# Antibody Fv binding to a HicB-like antitoxin

The binder covers a surface on which a loop bearing methionine and phenylalanine runs into a short strand, with a helix and further strands nearby. This surface belongs to a HicB-like antitoxin domain-containing protein from Alphaproteobacteria. All structures and binding effects described here are computed, and none is measured.

Target sequence: MDKETRRYVAVIMKEPDAPYLATVPDLGAMFTLGDTAEEAKANLPDAIETYLDGMGTDGRSLPEPRSRKAVLAHIEEPVVEDYVIEIDVAPETEPSLTNRNSFRR

Starting antibody Fv: VH: EVKLEESGGGLVQPGGSMKLSCATSGFDFKKFNFDWVRQSPEKGLEWVAEILLKVLQYATYYAESVKGRFTISRDDSKRRVYLQMNTLRAEDTGIYYCTGSKWWDFASAYWGQGTLVTVSA VL: DVVMTQTPLSLPVSLGNQASISCRSSQSVRNPFGEDELHWYLQKPGQSPKLLIYKVSNRASGVPDRFSGSGSGTDFTLKISRVEAEDLGVYFCSQHRIFTRTFGSGTKLEIK

This is the structural model for those sequences.
Amino acid sequence: MDKETRRYVAVIMKEPDAPYLATVPDLGAMFTLGDTAEEAKANLPDAIETYLDGMGTDGRSLPEPRSRKAVLAHIEEPVVEDYVIEIDVAPETEPSLTNRNSFRR
Amino acid sequence: EVKLEESGGGLVQPGGSMKLSCATSGFDFKKFNFDWVRQSPEKGLEWVAEILLKVLQYATYYAESVKGRFTISRDDSKRRVYLQMNTLRAEDTGIYYCTGSKWWDFASAYWGQGTLVTVSA
Amino acid sequence: DVVMTQTPLSLPVSLGNQASISCRSSQSVRNPFGEDELHWYLQKPGQSPKLLIYKVSNRASGVPDRFSGSGSGTDFTLKISRVEAEDLGVYFCSQHRIFTRTFGSGTKLEIK
Repeated sequence: MDKETRRYVAVIMKEPDAPYLATVPDLGAMFTLGDTAEEAKANLPDAIETYLDGMGTDGRSLPEPRSRKAVLAHIEEPVVEDYVIEIDVAPETEPSLTNRNSFRR
Repeated sequence: EVKLEESGGGLVQPGGSMKLSCATSGFDFKKFNFDWVRQSPEKGLEWVAEILLKVLQYATYYAESVKGRFTISRDDSKRRVYLQMNTLRAEDTGIYYCTGSKWWDFASAYWGQGTLVTVSA
Repeated sequence: DVVMTQTPLSLPVSLGNQASISCRSSQSVRNPFGEDELHWYLQKPGQSPKLLIYKVSNRASGVPDRFSGSGSGTDFTLKISRVEAEDLGVYFCSQHRIFTRTFGSGTKLEIK
């Protein structure tokens, strides 16, 4: 089975007196932090990997990506940057996991 | 059975130091954030410090009243949380609780029984 | 800092009656995911606080359905539909919006 790559919108937010926060809104309440936008962005891949491992899935049950417009329409916090991040789905060479049927916030 | 057990409290003079420990069991420690919360008759419940889990880079946050004097830390292999308290003041007197929250939830779902810290000349 | 104001500070109630406790924050407690990080704790006499309601309206495990939470933005309410003797103690609201944590001063629920 081939690896599948999906393209999600990642968002970096900054509120007064808070660190930068990076997230992928389509993945729910997953996030990471940084002292700068660049640091938060650099930390996001590891946070995504940890989140997916914690869900006990091989990534094939990930939600379908939304468009940039759809993602940003529901964010009320100050957005500093948005960009596309690629997430590999269900690599054949790794342990196969159950679908994401037990995901919770 | 979830347990959080604080220790290390006691009587200390102003300007002194003390280290609190929180031993935990019965839950997946590495997926939790931890806080120290103190309670006194004068101020009620007062948040002191927080340490986040590894995926959040073990980030730490402190109440303004303790910043620069207190250091929170954690040891994931021992499933323990610590609070190093330096330059103690009378207003630091209180019962200190260790609390745990899930990564994305931040509500303090688990509380210990508390350890008393008395800062008195 | 986010200031949490609870009213009343003391709430005498007859067993079986409804109790209502108000919590107001000085600013929004909404997290970046659109949820209000407003939580309620009960401290029974001689015990540590225990989580009662999280994120406004979600009951913690084992909490009876006579407890309900509501509100949004800066104004929040905890209701107990029929007060029982085991409900006595001090109720605290708190905000835990990512990097700031503050508690209300508490509401002591006591039997008339």

Binder residues carry the prefix H: for the heavy chain or L: for the light chain, and residues without a prefix are the target's. Numbering runs sequentially along each chain. Each variant is built on the best design so far and compared with it.

## CDR-H2 and the surface around F31

If H:L56V/H:Q57N is made, the binder is predicted to bind the target worse. In the starting design, H:L56 rests on F31 and T32, where the loop enters the strand, and H:Q57 touches N43 on the helix. Both mutations shorten a CDR-H2 side chain while keeping its chemical character. The variant has no reliable modelled pose, so the loss cannot be assigned to either, and the pair is dropped.

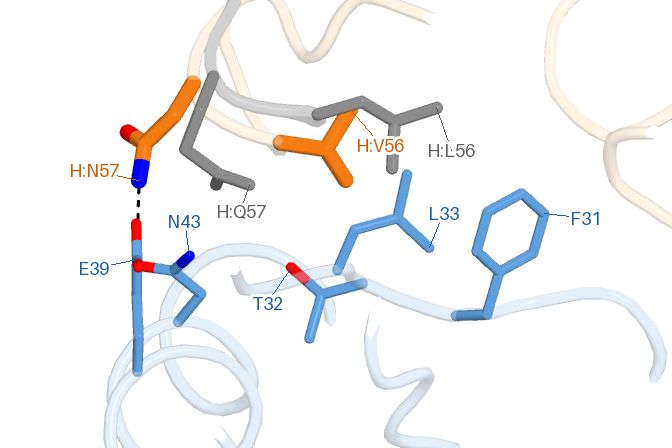
H:L56V/H:Q57N near F31, T32, L33 and N43, with old side chains in gray, new ones in orange and target residues in blue. Throughout, dashed lines are the polar contacts of just the one model drawn; only those that persist from model to model count as bonds in the text.

H:L56F greatly weakens predicted binding. Phenylalanine keeps the position hydrophobic but puts a broad, rigid ring where leucine meets F31 and T32. Crowding is a plausible cause, although the complex is too uncertain to show it. The starting design stays.

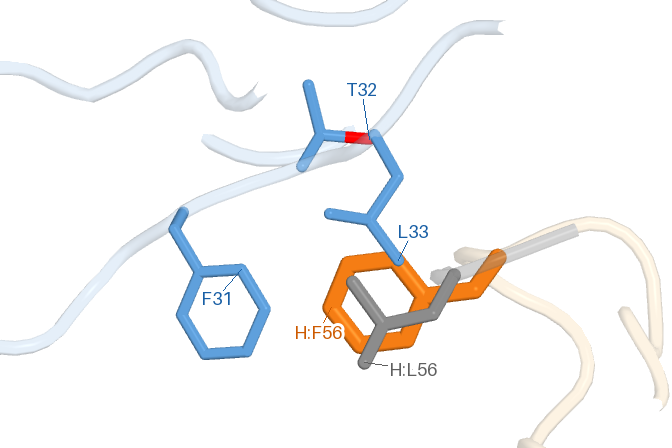
H:L56F laid onto the earlier design's pose, beside F31, T32 and L33.

For H:L56V/L:R97T, the computed result is a loss of binding relative to the best design so far. Besides shortening H:L56, this variant removes the CDR-L3 arginine that forms a salt bridge with E15. Threonine is short and neutral, so it cannot replace that charge pair. This may explain the loss, but the new contacts are unresolved and the light-chain mutation is not tested alone. The variant is set aside.

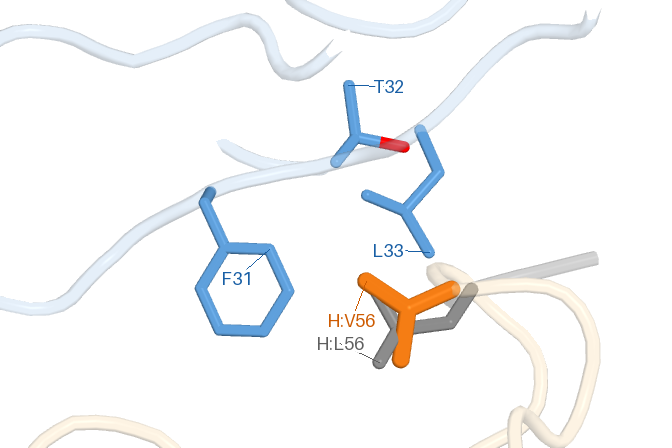
H:L56V with F31, T32 and L33.

Given H:Q57N/H:D105E, the variant is expected to fall short of the best design so far. Asparagine has less reach than the glutamine that touches N43, while H:D105 in CDR-H3 has no steady target contact to lose. With no dependable structure for the variant, the contacts do not explain the decline. Neither mutation is kept.

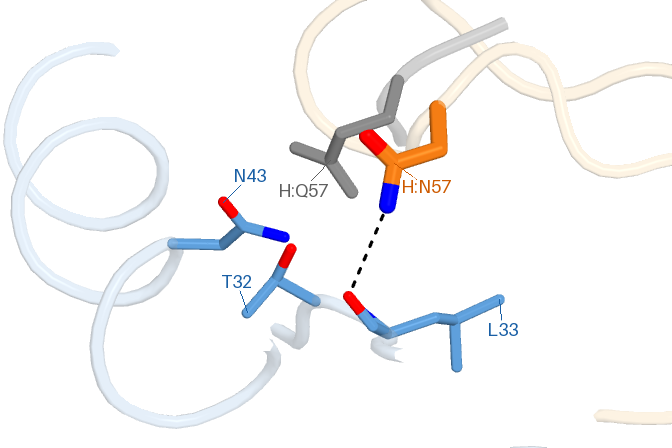
H:Q57N with T32, L33 and N43.

If H:L56Y is introduced, the predicted verdict is severe impairment of binding. As with phenylalanine, the leucine's packing against F31 and T32 gives way to an uncertain pose. Two single aromatic mutations now agree, which suggests that this spot has little room for a ring, with or without a hydroxyl. The starting design remains the reference.

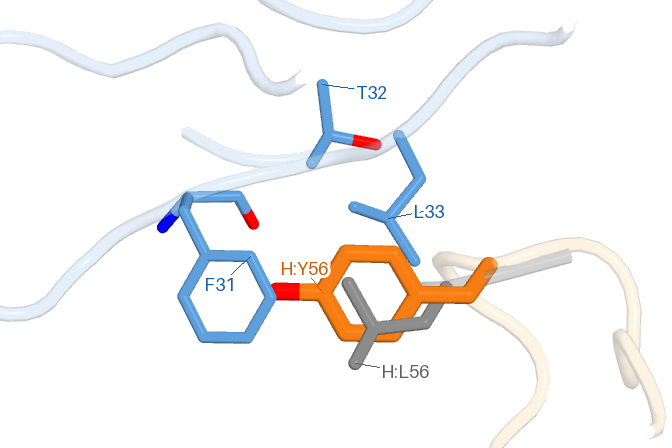
H:L56Y laid onto the earlier design's pose, beside F31, T32 and L33.

The predicted affinity of H:V55I/H:K102R shows a decline from the best design so far. H:V55 lies against D46 and A47 on the helix, where the extra carbon of isoleucine might fit poorly. H:K102 in CDR-H3 makes no lasting contact at this stage, and arginine retains its charge. The variant cannot be placed reliably, so either mutation could be responsible, and both are dropped.

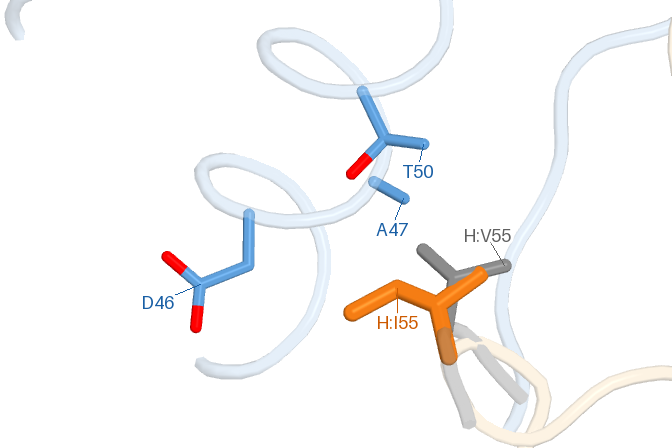
H:V55I with D46, A47 and T50.

If H:L52F/H:Q57N is made, the binder is expected to bind about equally well. H:L52 in CDR-H2 only grazes L33, whereas the new phenylalanine packs against F31. Meanwhile, the contact of H:Q57 with N43 dwindles to a faint touch of asparagine on L33 and N43. A gain in aromatic packing may be offsetting a loss from the shorter amide. The pair is not carried forward.

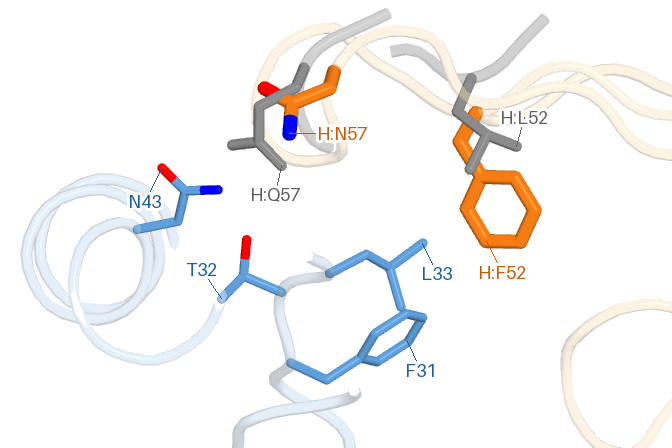
H:L52F/H:Q57N with F31, T32, L33 and N43.

H:L56V greatly strengthens predicted binding. Where leucine touches F31 and T32, valine settles against F31 and L33, and the unchanged H:L52 gains a contact with F31. The compact, beta-branched side chain probably lets CDR-H2 sit more snugly on the target, which also fits the poor results with aromatic rings here.

This variant becomes the best design so far. The same mutation loses when paired with H:Q57N or L:R97T, so those partners appear costly, at least alongside the valine. A losing double mutant can conceal a useful single mutation.

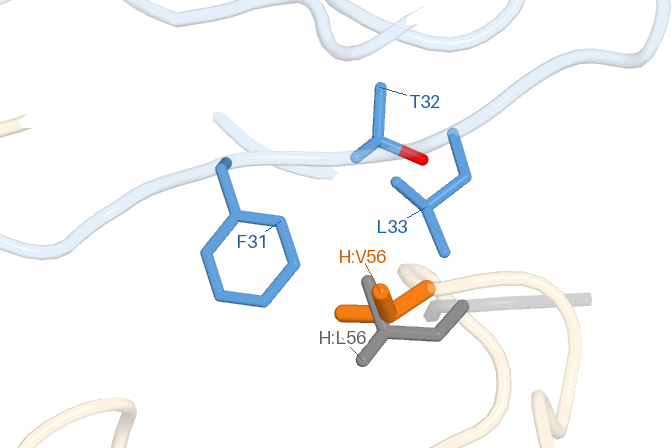
H:L56V beside F31, T32 and L33.

## CDR-H3 at the helix and CDR-L1 at the strands and loops

For H:W103Q/H:W104M, the computed result is a large loss of binding relative to the best design so far. H:W103 lies against T50 and Y51 on the helix, and H:W104 also meets Y51. Replacing both indole rings with narrower, flexible side chains, one of them polar, probably removes much of the hydrophobic cover there. No trustworthy pose emerges to separate the two effects, and both tryptophans stay.

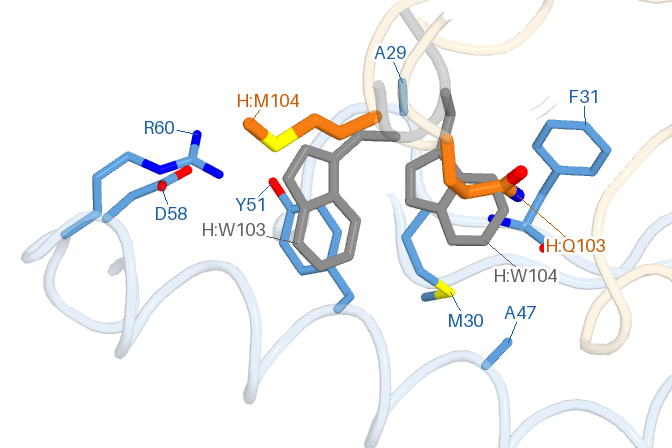
H:W103Q/H:W104M laid onto the earlier design's pose, near M30, F31, A47 and Y51.

Given L:P32Y, the variant is expected to roughly equal the best design so far. Proline at this CDR-L1 position touches M13 and E77, and tyrosine touches the same residues. The site seems to have room for a much larger side chain without rewarding it, so proline is retained.

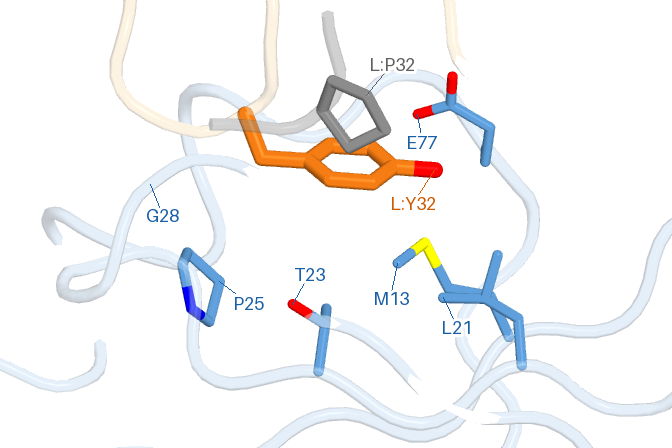
L:P32Y with the old binder laid onto the new pose, near M13, L21, T23 and E77.

If H:V56L/L:F33Y is introduced, the predicted verdict is severe impairment. The first mutation puts leucine back in place of the valine on F31 and L33, and undoing that large gain could account for the result by itself. The second adds a hydroxyl to the CDR-L1 ring that lies on T23, G28 and A29. Its share is unknown, as are the variant's contacts, and neither mutation is kept.

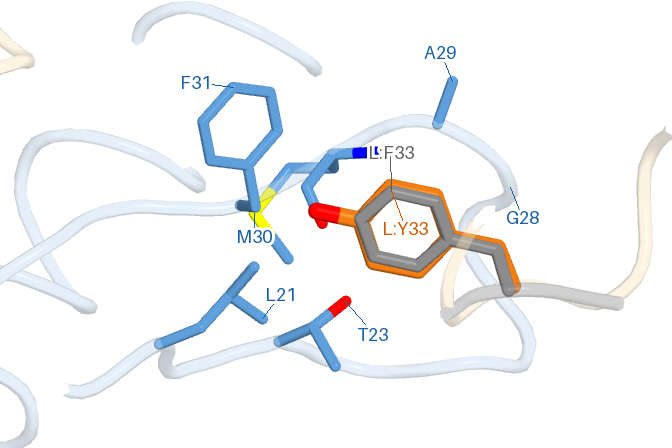
L:F33Y with T23, G28, A29 and F31.

The predicted affinity of H:W104T shows no real departure from the best design so far. Tryptophan touches Y51, while the much smaller threonine touches A29 and M30 as well as Y51. A large ring therefore appears unnecessary here. This points to H:W103Q as the likelier cause of the loss when both tryptophans are replaced, although methionine need not behave like threonine. H:W104 is retained.

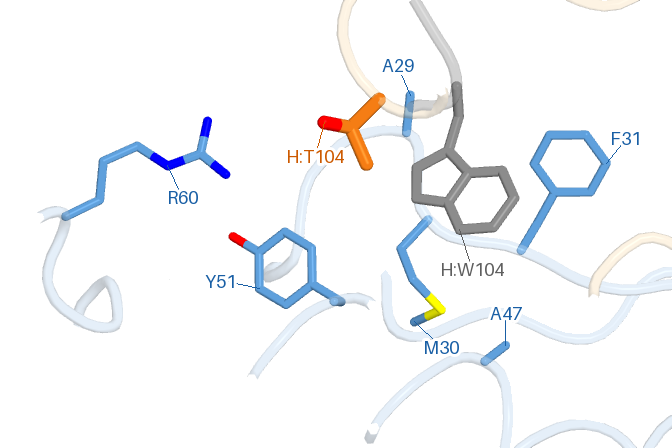
H:W104T with A29, M30, F31 and Y51.

If H:V56W/L:F33L is made, the binder is predicted to bind far worse. Tryptophan puts the largest side chain where valine fits against F31 and L33, at a position where smaller aromatic rings already fare badly. Leucine also takes away the flat ring that covers T23, G28 and A29. Crowding in CDR-H2 is a reasonable inference, but the pose is uncertain and the light-chain mutation may contribute. Both are dropped.

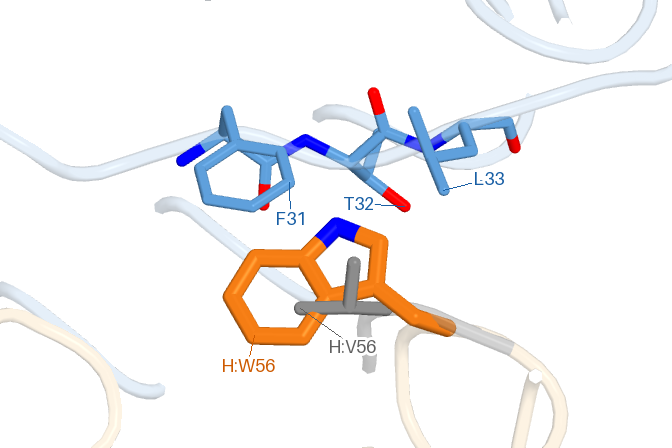
H:V56W laid onto the earlier design's pose, beside F31, T32 and L33.

L:R30K/L:N31L leaves predicted binding essentially unchanged. Neither original CDR-L1 residue holds a steady contact, and the new lysine, which keeps the positive charge, makes none either. The leucine reaches A29, while nearby L:F33 gains M13 and loses G28. The loop seems to redistribute its contacts without a net benefit, and the pair is not adopted.

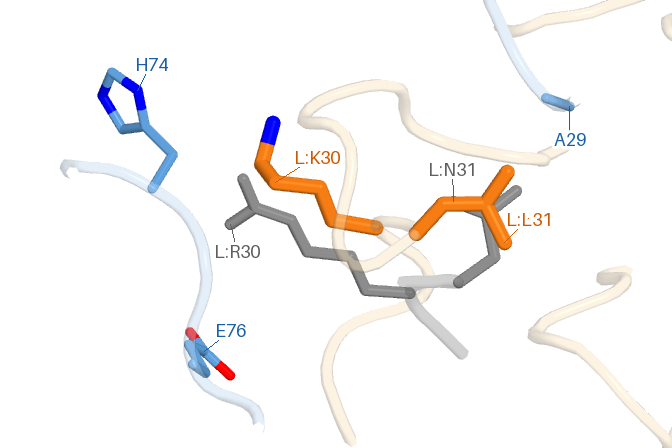
L:R30K/L:N31L with A29, H74 and E76.

## CDR-H2 between the helix and F31

For H:L53F/L:F33Y, the computed result is a large loss of binding relative to the best design so far. H:L53 only brushes T50, and a ring there might crowd the helix or reshape CDR-H2. The tyrosine hydroxyl might be hard to bury against T23, G28 and A29. No reliable structure supports either idea, and although L:F33Y features in two large losses, it has a partner both times. The variant is set aside.

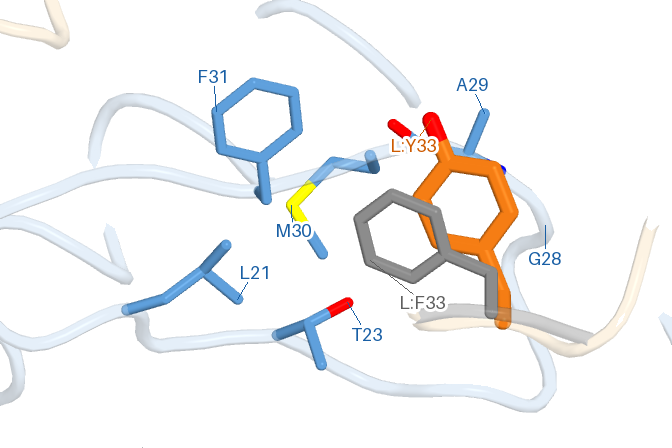
L:F33Y laid onto the earlier design's pose, near T23, G28, A29 and F31.

Given H:V55A, the variant is expected to fall short of the best design so far. Valine makes a backbone hydrogen bond to T32 and packs against D46, A47 and T50. Alanine keeps the hydrogen bond but reaches only A47 on the helix, and H:W104 also loses its contact with Y51. The two methyl groups of valine apparently fill space along the helix and may help to seat the neighboring loop. H:V55 stays.

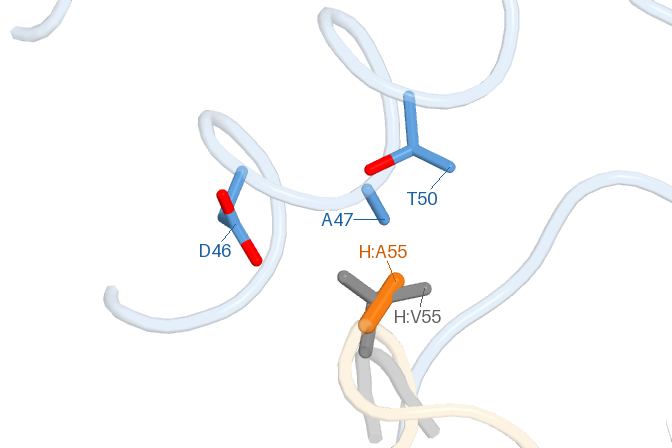
H:V55A with D46, A47 and T50.

If H:L52F/H:D105E is introduced, the predicted verdict is improvement. H:L52 already touches F31, and phenylalanine keeps that contact with a broader, aromatic surface. H:D105 has no steady partner, while the longer glutamate just reaches R60, an opposite charge, without a modelled salt bridge. Better ring packing would fit the earlier tie for H:L52F/H:Q57N if the asparagine carries a cost there. Neither mutation is tested alone, however, so the gain belongs to the pair, and both are kept.

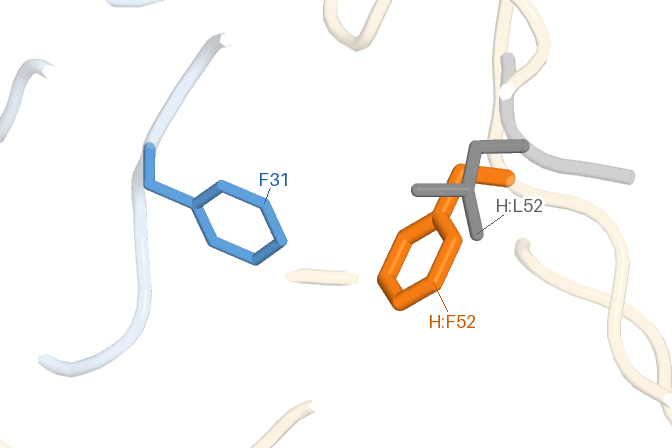
H:L52F beside F31.

## The whole interface

The best design overall carries H:L52F/H:L56V/H:D105E. It is predicted to bind far better than the starting design, and its interface is modelled with confidence.

Final sequence: VH: EVKLEESGGGLVQPGGSMKLSCATSGFDFKKFNFDWVRQSPEKGLEWVAEIFLKVVQYATYYAESVKGRFTISRDDSKRRVYLQMNTLRAEDTGIYYCTGSKWWEFASAYWGQGTLVTVSA VL: DVVMTQTPLSLPVSLGNQASISCRSSQSVRNPFGEDELHWYLQKPGQSPKLLIYKVSNRASGVPDRFSGSGSGTDFTLKISRVEAEDLGVYFCSQHRIFTRTFGSGTKLEIK

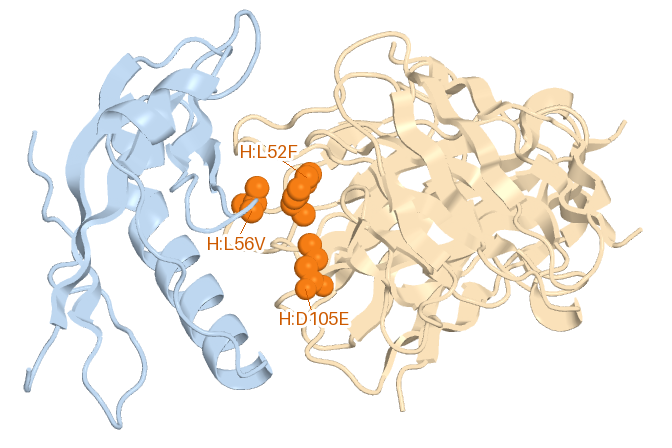
The whole final complex, with the target in pale blue, the binder in pale orange and the side chains changed by H:L52F/H:L56V/H:D105E as orange spheres.

The final interface centers on F31, which is surrounded by H:F52, H:V56, H:W103, H:F106, L:F33, L:I98 and L:F99. H:V55, H:W103 and H:W104 cover the helix, while H:Q57 and the backbone of H:V55 form hydrogen bonds with T32. Salt bridges join H:K31 to D53, H:K102 to D58, L:R30 to E76 and L:R97 to E77, the last replacing the starting design's pairing with E15.

The predictions favor a close hydrophobic fit around F31, with side-chain size matched to each position. The clearest preference is for compact valine at H:56. Valine at H:55 also suits the helix better than alanine does, and phenylalanine at H:52 is favored together with glutamate at H:105. Evidence from paired mutations, which is less direct, supports keeping the rings of H:W103 and L:F33, the reach of H:Q57 and the charge of L:R97. Positions H:104 and L:30 to L:32 tolerate the mutations tried but gain nothing from them.

The predictions argue most strongly against aromatic bulk at H:56. They also discourage trimming H:V55 to alanine, combining H:L53F with L:F33Y, and removing both CDR-H3 tryptophans at once.